# A Small Protein Binder on the Strand Edge of a Bacterial Chaperone

## The target and its site

The target is IbpA, an HSP20 family molecular chaperone from Bacillus; the sequence shown may be one domain of it. Small heat-shock proteins of this family help keep unfolding proteins from aggregating.

Target sequence: MVHGKKEQLLKVDDIERWLENYFLDPLTSYLDEAAFRIDLFETAEEYIIEALLPAYRLQDIEIILETNNISIRVSKGSSEHNRKQRNIPFPFPVIEHEVTAAFHDEVLEVFIAKNKLCAGIIRKVLIVQ

All structures and outcomes here are computed inferences, not laboratory observations.

The site joins two surfaces. One is helical and mixed, with Leu19, Phe23 and Leu24 beside the acidic Glu16 and Glu20. The other is a strand running from Arg37 to Glu42, whose backbone can pair with a binder strand. The binder is a 63-residue miniprotein that lays helix 1 and strands 1 and 2 across both.

Starting binder: MSEEEREREIVRLAREIARRIRAENPDLVSAFGRRLPDGSYALVFRFADPSRPPRRVFIPPPR

Predicted structure:
Amino acid sequence: MVHGKKEQLLKVDDIERWLENYFLDPLTSYLDEAAFRIDLFETAEEYIIEALLPAYRLQDIEIILETNNISIRVSKGSSEHNRKQRNIPFPFPVIEHEVTAAFHDEVLEVFIAKNKLCAGIIRKVLIVQ
Amino acid sequence: MSEEEREREIVRLAREIARRIRAENPDLVSAFGRRLPDGSYALVFRFADPSRPPRRVFIPPPR
């Protein structure tokens, strides 16, 4: 029991280090510029992904939650050349976490609860405005 | 102010600072923010040019 508690704290530090390395990796940041820019903010209760999506509307945005991945997809019109996507991998089964999203002022916010879990199914995340 | 309220305030400030810095510095491509043990908040920004080291900003805890 005590050892599990210490392992969980180290695991959290490893998760955040992994996410920092992902977000600051030069190759990842090059892909960010090609699609759209995202930032990550950590809090005690959640991770917050912010995506700057100027000139997109709510209906242009789709968030797909998979086992270890969140995909943010945006499109404008019917042309496939106007479709962009970011895949944000997680070193834990994010599909089992509560994920919510909001879109306003051209900013998409995705909130990943650290401690609020659910039955993990592949799903689209509802985006509120 | 409660600790939860203090954290929400520092995170809100960090997000605003990150957006402002990125708007003023178009050569920055991403930011990562996290809490530090002393209650401050760290922002790390990466440049599009991979030869440039990341820029760091530290935000002290609110009173």

This design is the first baseline. Each trial makes two substitutions in the current baseline.

## Helix 1 and the start of strand 1

The first trial combines A14Q on helix 1 with V29I at the start of strand 1. The pair is predicted to be highly damaging. The binder's Ala14 only grazes target Phe41; Gln14 packs against it, and its side chain hydrogen-bonds to the backbone of target Glu42. Ile29 keeps Val29's contact with target Ser29. Nearby, binder Val11 loses target Thr43 and Arg15 loses Ile48. The bulkier Gln14 may disturb its helical neighbors, but the contacts do not settle the cause. The baseline stays.

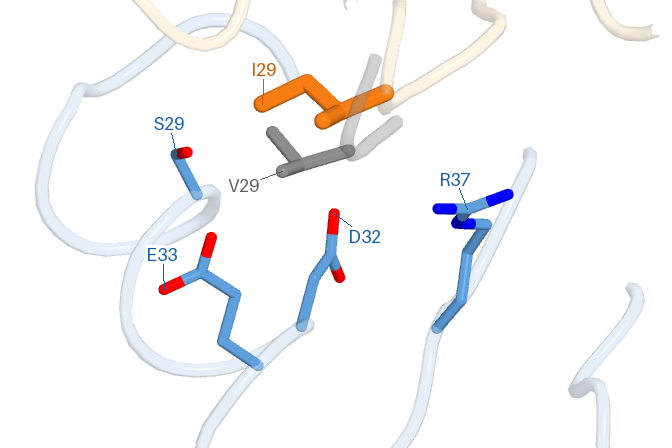
V29I in the binder, old side chain gray and new one orange, with target Ser29, Asp32, Glu33 and Arg37 in blue. Throughout, dashed lines are the polar contacts of just the one model drawn; the text goes by what most predictions agree on, which may be fewer bonds.

The next trial pairs A31F on strand 1 with R46Y on strand 2. It underperforms by a wide margin in silico. The binder's Ala31 pairs through its backbone with target Asp39 and Leu40; Phe31 loses those bonds and packs on Asp39 and Phe41. Arg46 packs on target Leu24 and Ser29, whereas Tyr46 hydrogen-bonds to Glu20 and packs on Glu20 and Leu24. The whole binder also shifts. Phe31's bulk is a likely reason for the lost pairing, though neither substitution is isolated. The baseline is unchanged.

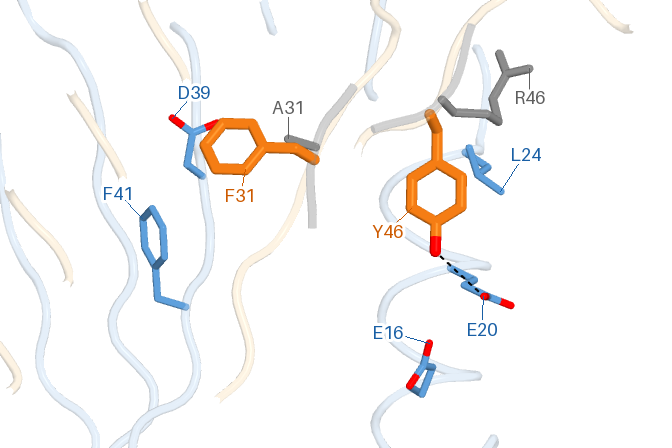
R46Y and A31F, with the old binder laid onto the new pose, beside target Glu16, Glu20, Leu24, Asp39 and Phe41.

V29L on strand 1 and V44T on strand 2 come together in the third trial. This version is a better predicted binder and becomes the new baseline. Leu29 keeps target Ser29 and adds Asp32, while Thr44 still packs on Leu24 as Val44 did. Elsewhere, binder Arg34 gains salt bridges with target Asp13 and Glu20. Those opposite-charge pairs may help, but the gain cannot be assigned to either substitution.

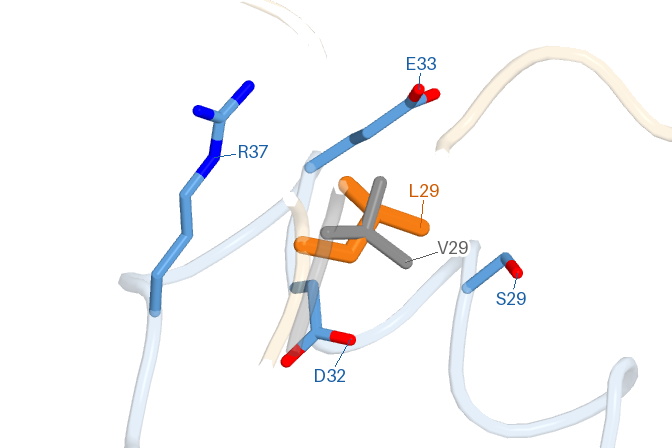
V29L in the binder, near target Ser29, Asp32, Glu33 and Arg37.

## The helix end and the paired strand

The trial that follows tests E7D on helix 1 and D49N in a loop. The result is a poorer predicted binder, so the baseline holds. Glu7's side chain hydrogen-bonds to the backbone of target Ala44 and packs on Thr43 and Ala44. Asp7 keeps the bond but loses Thr43, plausibly because it is shorter. Residue 49 has no steady target contact in either form. The backbones of binder Pro26 and Leu28 also lose their hydrogen bonds to target Arg37, a change the substitutions do not plainly explain.

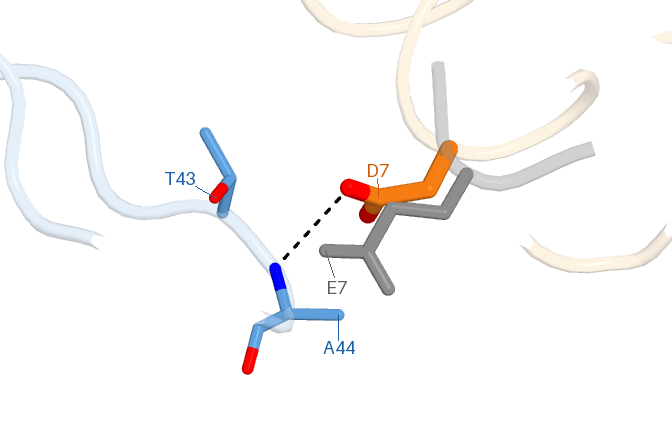
E7D in the binder, beside target Thr43 and Ala44.

G33N and R34Y, neighbors on strand 1, make up the next trial. Together they are predicted to be severely harmful. In the baseline, Gly33 pairs backbone to backbone with target Leu40 and Glu42, and Arg34 forms salt bridges with Asp13 and Glu20. The new complex cannot be placed reliably, so its contacts cannot be read. Losing Arg34's positive charge near acidic residues may contribute, but the pair leaves that open. The baseline stays.

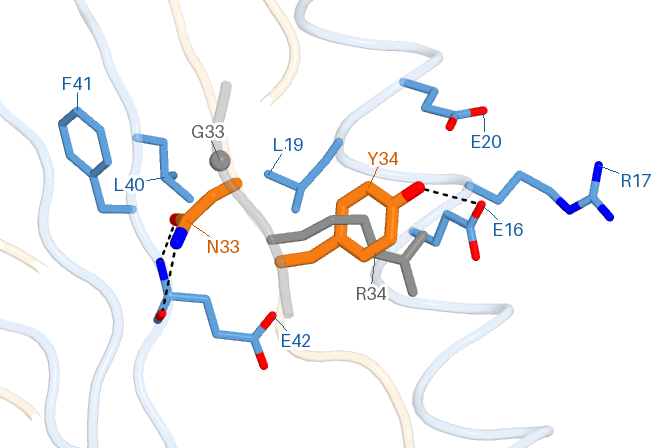
R34Y and G33N, with target Glu16, Arg17, Leu19, Glu20, Leu40, Phe41 and Glu42.

## The loop into strand 1

L28I in the loop and L29G at the strand's start are tried together. The pair is predicted to be tolerated, with about the same result, and the baseline is kept. Residue 28 holds target Arg37 through its backbone before and after. Leu29's packing on target Ser29 and Asp32 shrinks to a slight touch with Gly29. Binder Ser30, however, gains hydrogen bonds to target Asp32 and to the backbone of Ile38, while losing one to the backbone of Phe23. These new polar contacts may offset the lost packing.

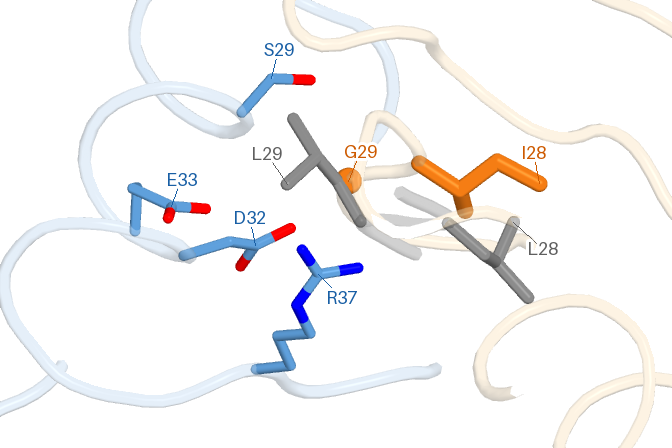
L29G and L28I, near target Ser29, Asp32, Glu33 and Arg37.

S30T on strand 1 is then joined with A42L on strand 2. The combination outperforms the baseline in silico and replaces it. Ser30's side chain hydrogen-bonds to the backbone of target Phe23; Thr30 instead packs on Phe23 and Leu24. Threonine's extra methyl group plausibly suits this nonpolar spot. Residue 42 has no steady target contact before or after, so the contacts do not show what Leu42 contributes.

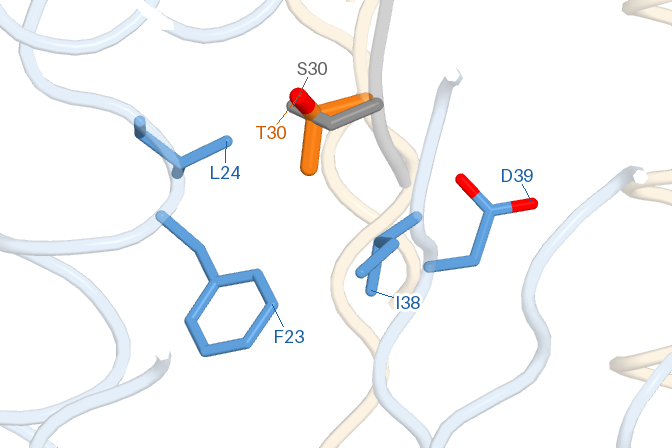
S30T in the binder, with target Phe23, Leu24, Ile38 and Asp39.

## The Phe23–Leu24 surface and its surroundings

Against this baseline, D27E in the loop is combined with F32Y on strand 1. The outcome is predicted to be strongly damaging. Phe32 packs on target Leu19, Glu20, Phe23, Leu24 and Leu40. Tyr32 gives up Phe23 and Leu24, while its side chain hydrogen-bonds to Glu42 and to the backbone of Glu16. The added polar group may fit this largely nonpolar surface poorly. Asp27's faint contact with target Arg37 also disappears with Glu27. The baseline stays.

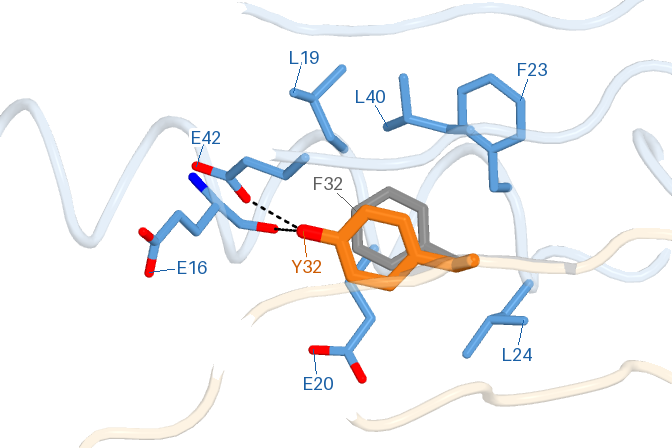
F32Y in the binder, among target Glu16, Leu19, Glu20, Phe23, Leu24, Leu40 and Glu42.

The next trial sets R22Q on helix 1 beside R46E on strand 2. It is a far poorer predicted binder. Arg22 forms a salt bridge with target Asp39 and packs on Arg37 and Leu52, despite the like charge of Arg37; Gln22 keeps only a hydrogen bond to Arg37. Arg46's side chain hydrogen-bonds to Ser29 and to the backbones of Phe23 and Leu24, and packs on Leu24 and Asp25. Glu46 has no steady contact, perhaps because its negative charge is unwelcome near Asp25. The two losses cannot be weighed separately, and the baseline remains.

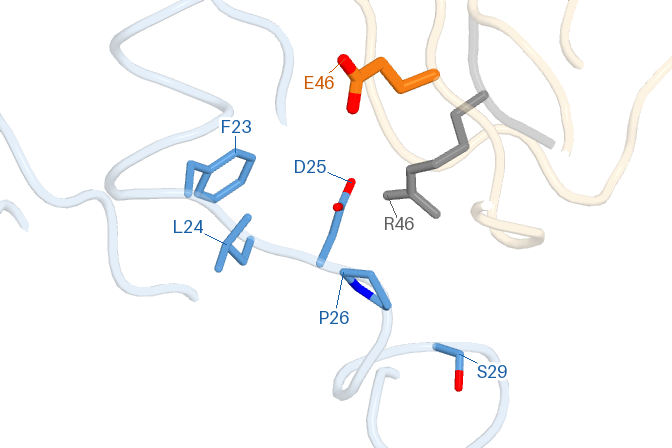
R46E in the binder, near target Phe23, Leu24, Asp25, Pro26 and Ser29.

R22E and R46L then change the same two positions. They too are predicted to be highly harmful, leaving the baseline in place. Glu22 makes a salt bridge with target Arg37 but loses the one with Asp39. Leu46 still packs on Leu24 but cannot replace arginine's side-chain hydrogen bonds. The binder shifts, and its Arg15 loses target Phe41 and Ile48. Reversing the charge at residue 22 may unsettle the helix's placement, though the trial does not isolate it.

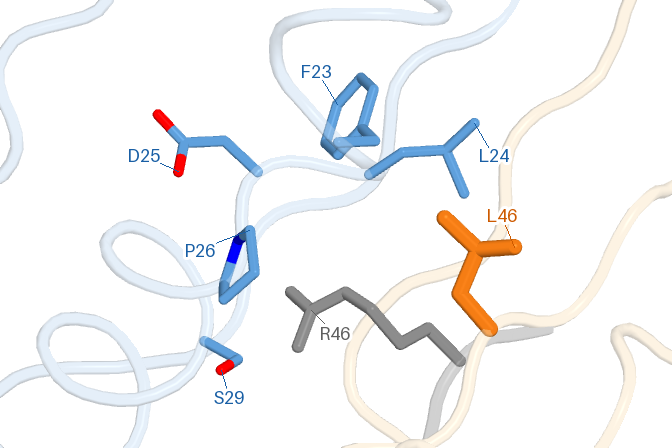
R46L in the binder, near target Phe23, Leu24, Asp25, Pro26 and Ser29.

With L28E in the loop and R46Y on strand 2, the design underperforms heavily in silico. Glu28 retains the backbone hydrogen bond to target Arg37. Tyr46 packs on Phe23 and Leu24 but lacks Arg46's hydrogen bonds, a possible part of the cost. Binder Thr30 and Phe32 both lose Leu24, and Arg35's backbone loses its bond to Glu42. The baseline does not change.

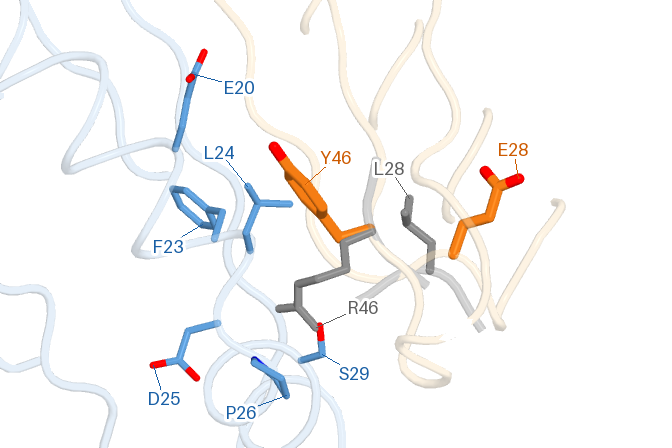
R46Y and L28E, beside target Glu20, Phe23, Leu24, Asp25, Pro26 and Ser29.

F32R on strand 1 and R46L on strand 2 form the following trial. Their combined effect is predicted to be severely damaging. Arg32 retains packing on target Leu19 and Phe23 but loses Glu20, Leu24 and Leu40; Leu46 keeps only Leu24. A charged side chain is plausibly a poor replacement for phenylalanine on this nonpolar surface. The baseline is retained.

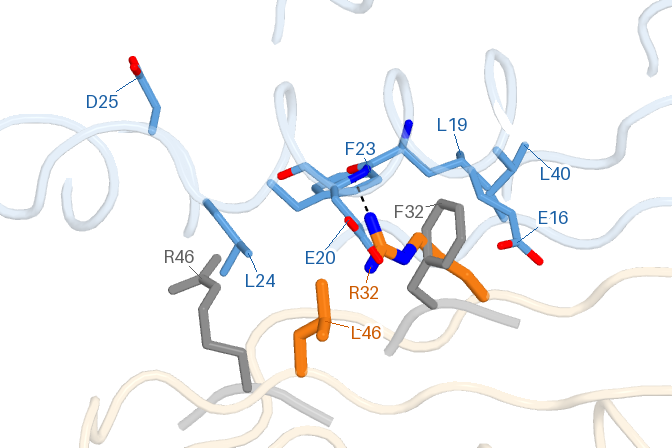
F32R and R46L, with target Leu19, Phe23, Leu24 and Leu40 among the residues drawn.

Two histidines enter strand 1 next, as A31H and G33H. This is a much poorer predicted binder, and the baseline stands. Both residues keep their backbone bonds to the target strand. His31 trades packing on Asp39 for Phe23 and Leu24, while His33 adds a hydrogen bond to Asp39 and packing on Asp39 and Phe41. Yet binder Thr30 and Phe32 lose Leu24. The larger side chains may crowd these neighbors; the new contacts alone would not suggest so large a drop.

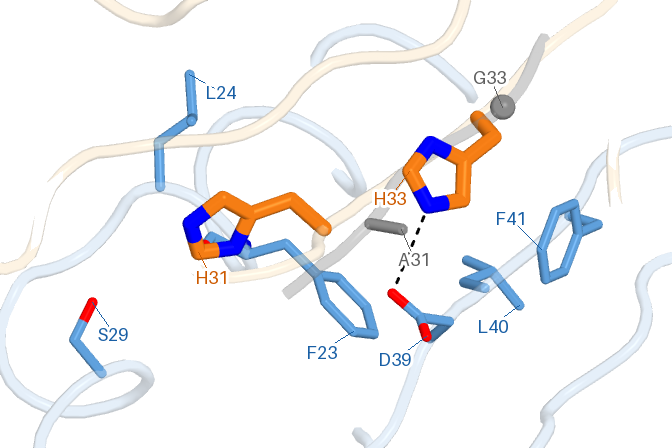
A31H and G33H, among target Phe23, Leu24, Ser29, Asp39, Leu40 and Phe41.

F32V and R46I are now combined. The pair is predicted to be harmless, with little overall change, and the baseline is kept. Val32 packs on target Phe23 and Leu24 but loses Leu19, Glu20 and Leu40. Ile46 keeps Leu24 without Arg46's hydrogen bonds. Both new side chains are nonpolar, which may be why this surface accepts them.

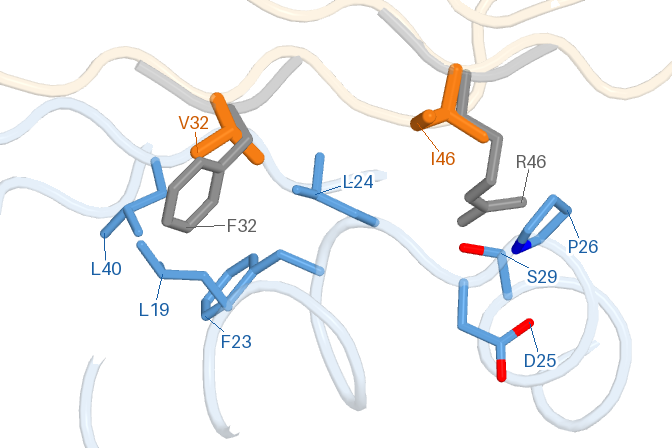
F32V and R46I, with target Leu19, Phe23, Leu24, Asp25, Pro26, Ser29 and Leu40.

F32V returns with R56E on strand 3. Again the change is predicted to be tolerated, at about the baseline's level, and nothing is carried forward. Val32 packs on target Leu19, Phe23 and Leu24, so a smaller nonpolar side chain still covers much of the surface. Residue 56 has no steady target contact in either form.

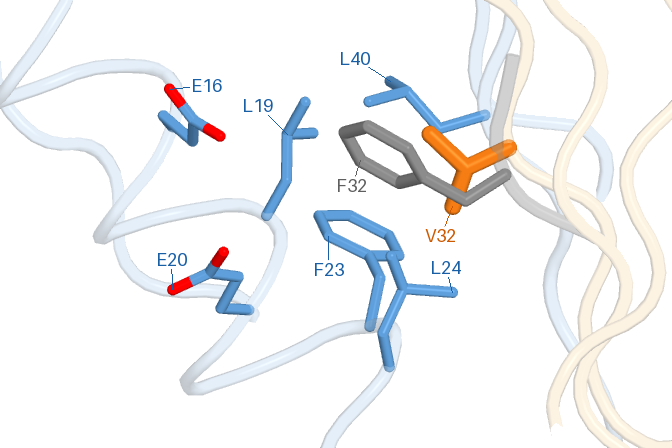
F32V in the binder, with target Glu16, Leu19, Glu20, Phe23, Leu24 and Leu40.

F32Y also returns, this time with Y41W on strand 2. The pair is predicted to be greatly disadvantageous, and the baseline stays. Tyr32 hydrogen-bonds to target Glu42 and packs on Glu20 and Leu40, but loses Leu19, Phe23 and Leu24. Tyr41's side chain hydrogen-bonds to the backbone of Glu42; Trp41 loses that bond and packs on Phe41 and Thr43. Tyrosine's polarity again offers a plausible reason at residue 32, with Trp41's share unresolved.

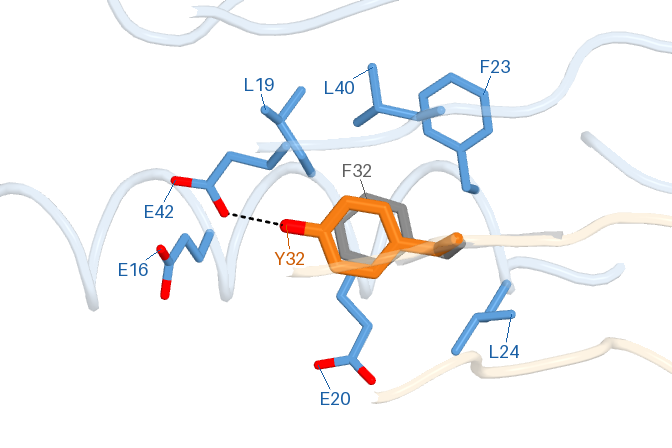
F32Y in the binder, with target Glu16, Leu19, Glu20, Phe23, Leu24, Leu40 and Glu42.

## The complete interface

The best design overall carries V29L, V44T, S30T and A42L, and is a far better predicted binder than the starting design.

Final binder: MSEEEREREIVRLAREIARRIRAENPDLLTAFGRRLPDGSYLLTFRFADPSRPPRRVFIPPPR

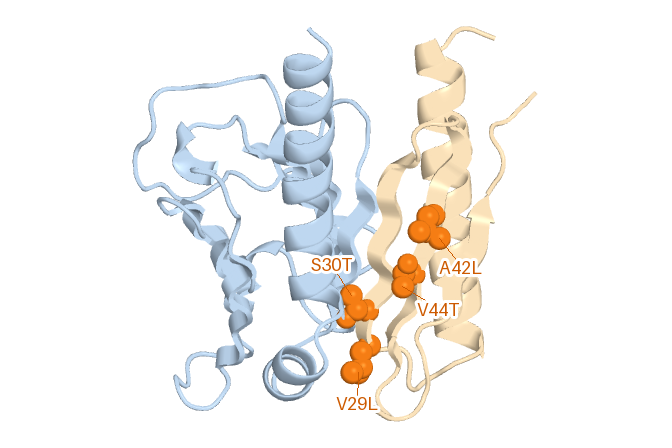
The whole final complex, target pale blue and binder pale orange, with side chains that differ from the start shown as orange spheres.

## What this target wants from a binder

The predictions favor a binder strand that pairs with target residues 39 to 42, with small residues at Ala31 and Gly33. Larger replacements there fare badly, though always in company with another substitution. Residue 32 should be nonpolar: phenylalanine and valine perform about equally, while tyrosine and arginine appear only in failing pairs. Threonine at residue 30 suits the neighboring Phe23 and Leu24, although its gain arrives together with Leu42.

Around this core, the predictions favor keeping Glu7 to reach Thr43 and Ala44, and Arg22 to meet Asp39. Arg46 makes many contacts, but isoleucine is tolerated there alongside F32V, so arginine is useful rather than proven essential; glutamate loses the contacts altogether. Residue 29 is forgiving, since leucine and glycine give similar results in their respective pairs. Above all, the predictions advise against putting polar or charged groups at residue 32, or bulk where the strands pair.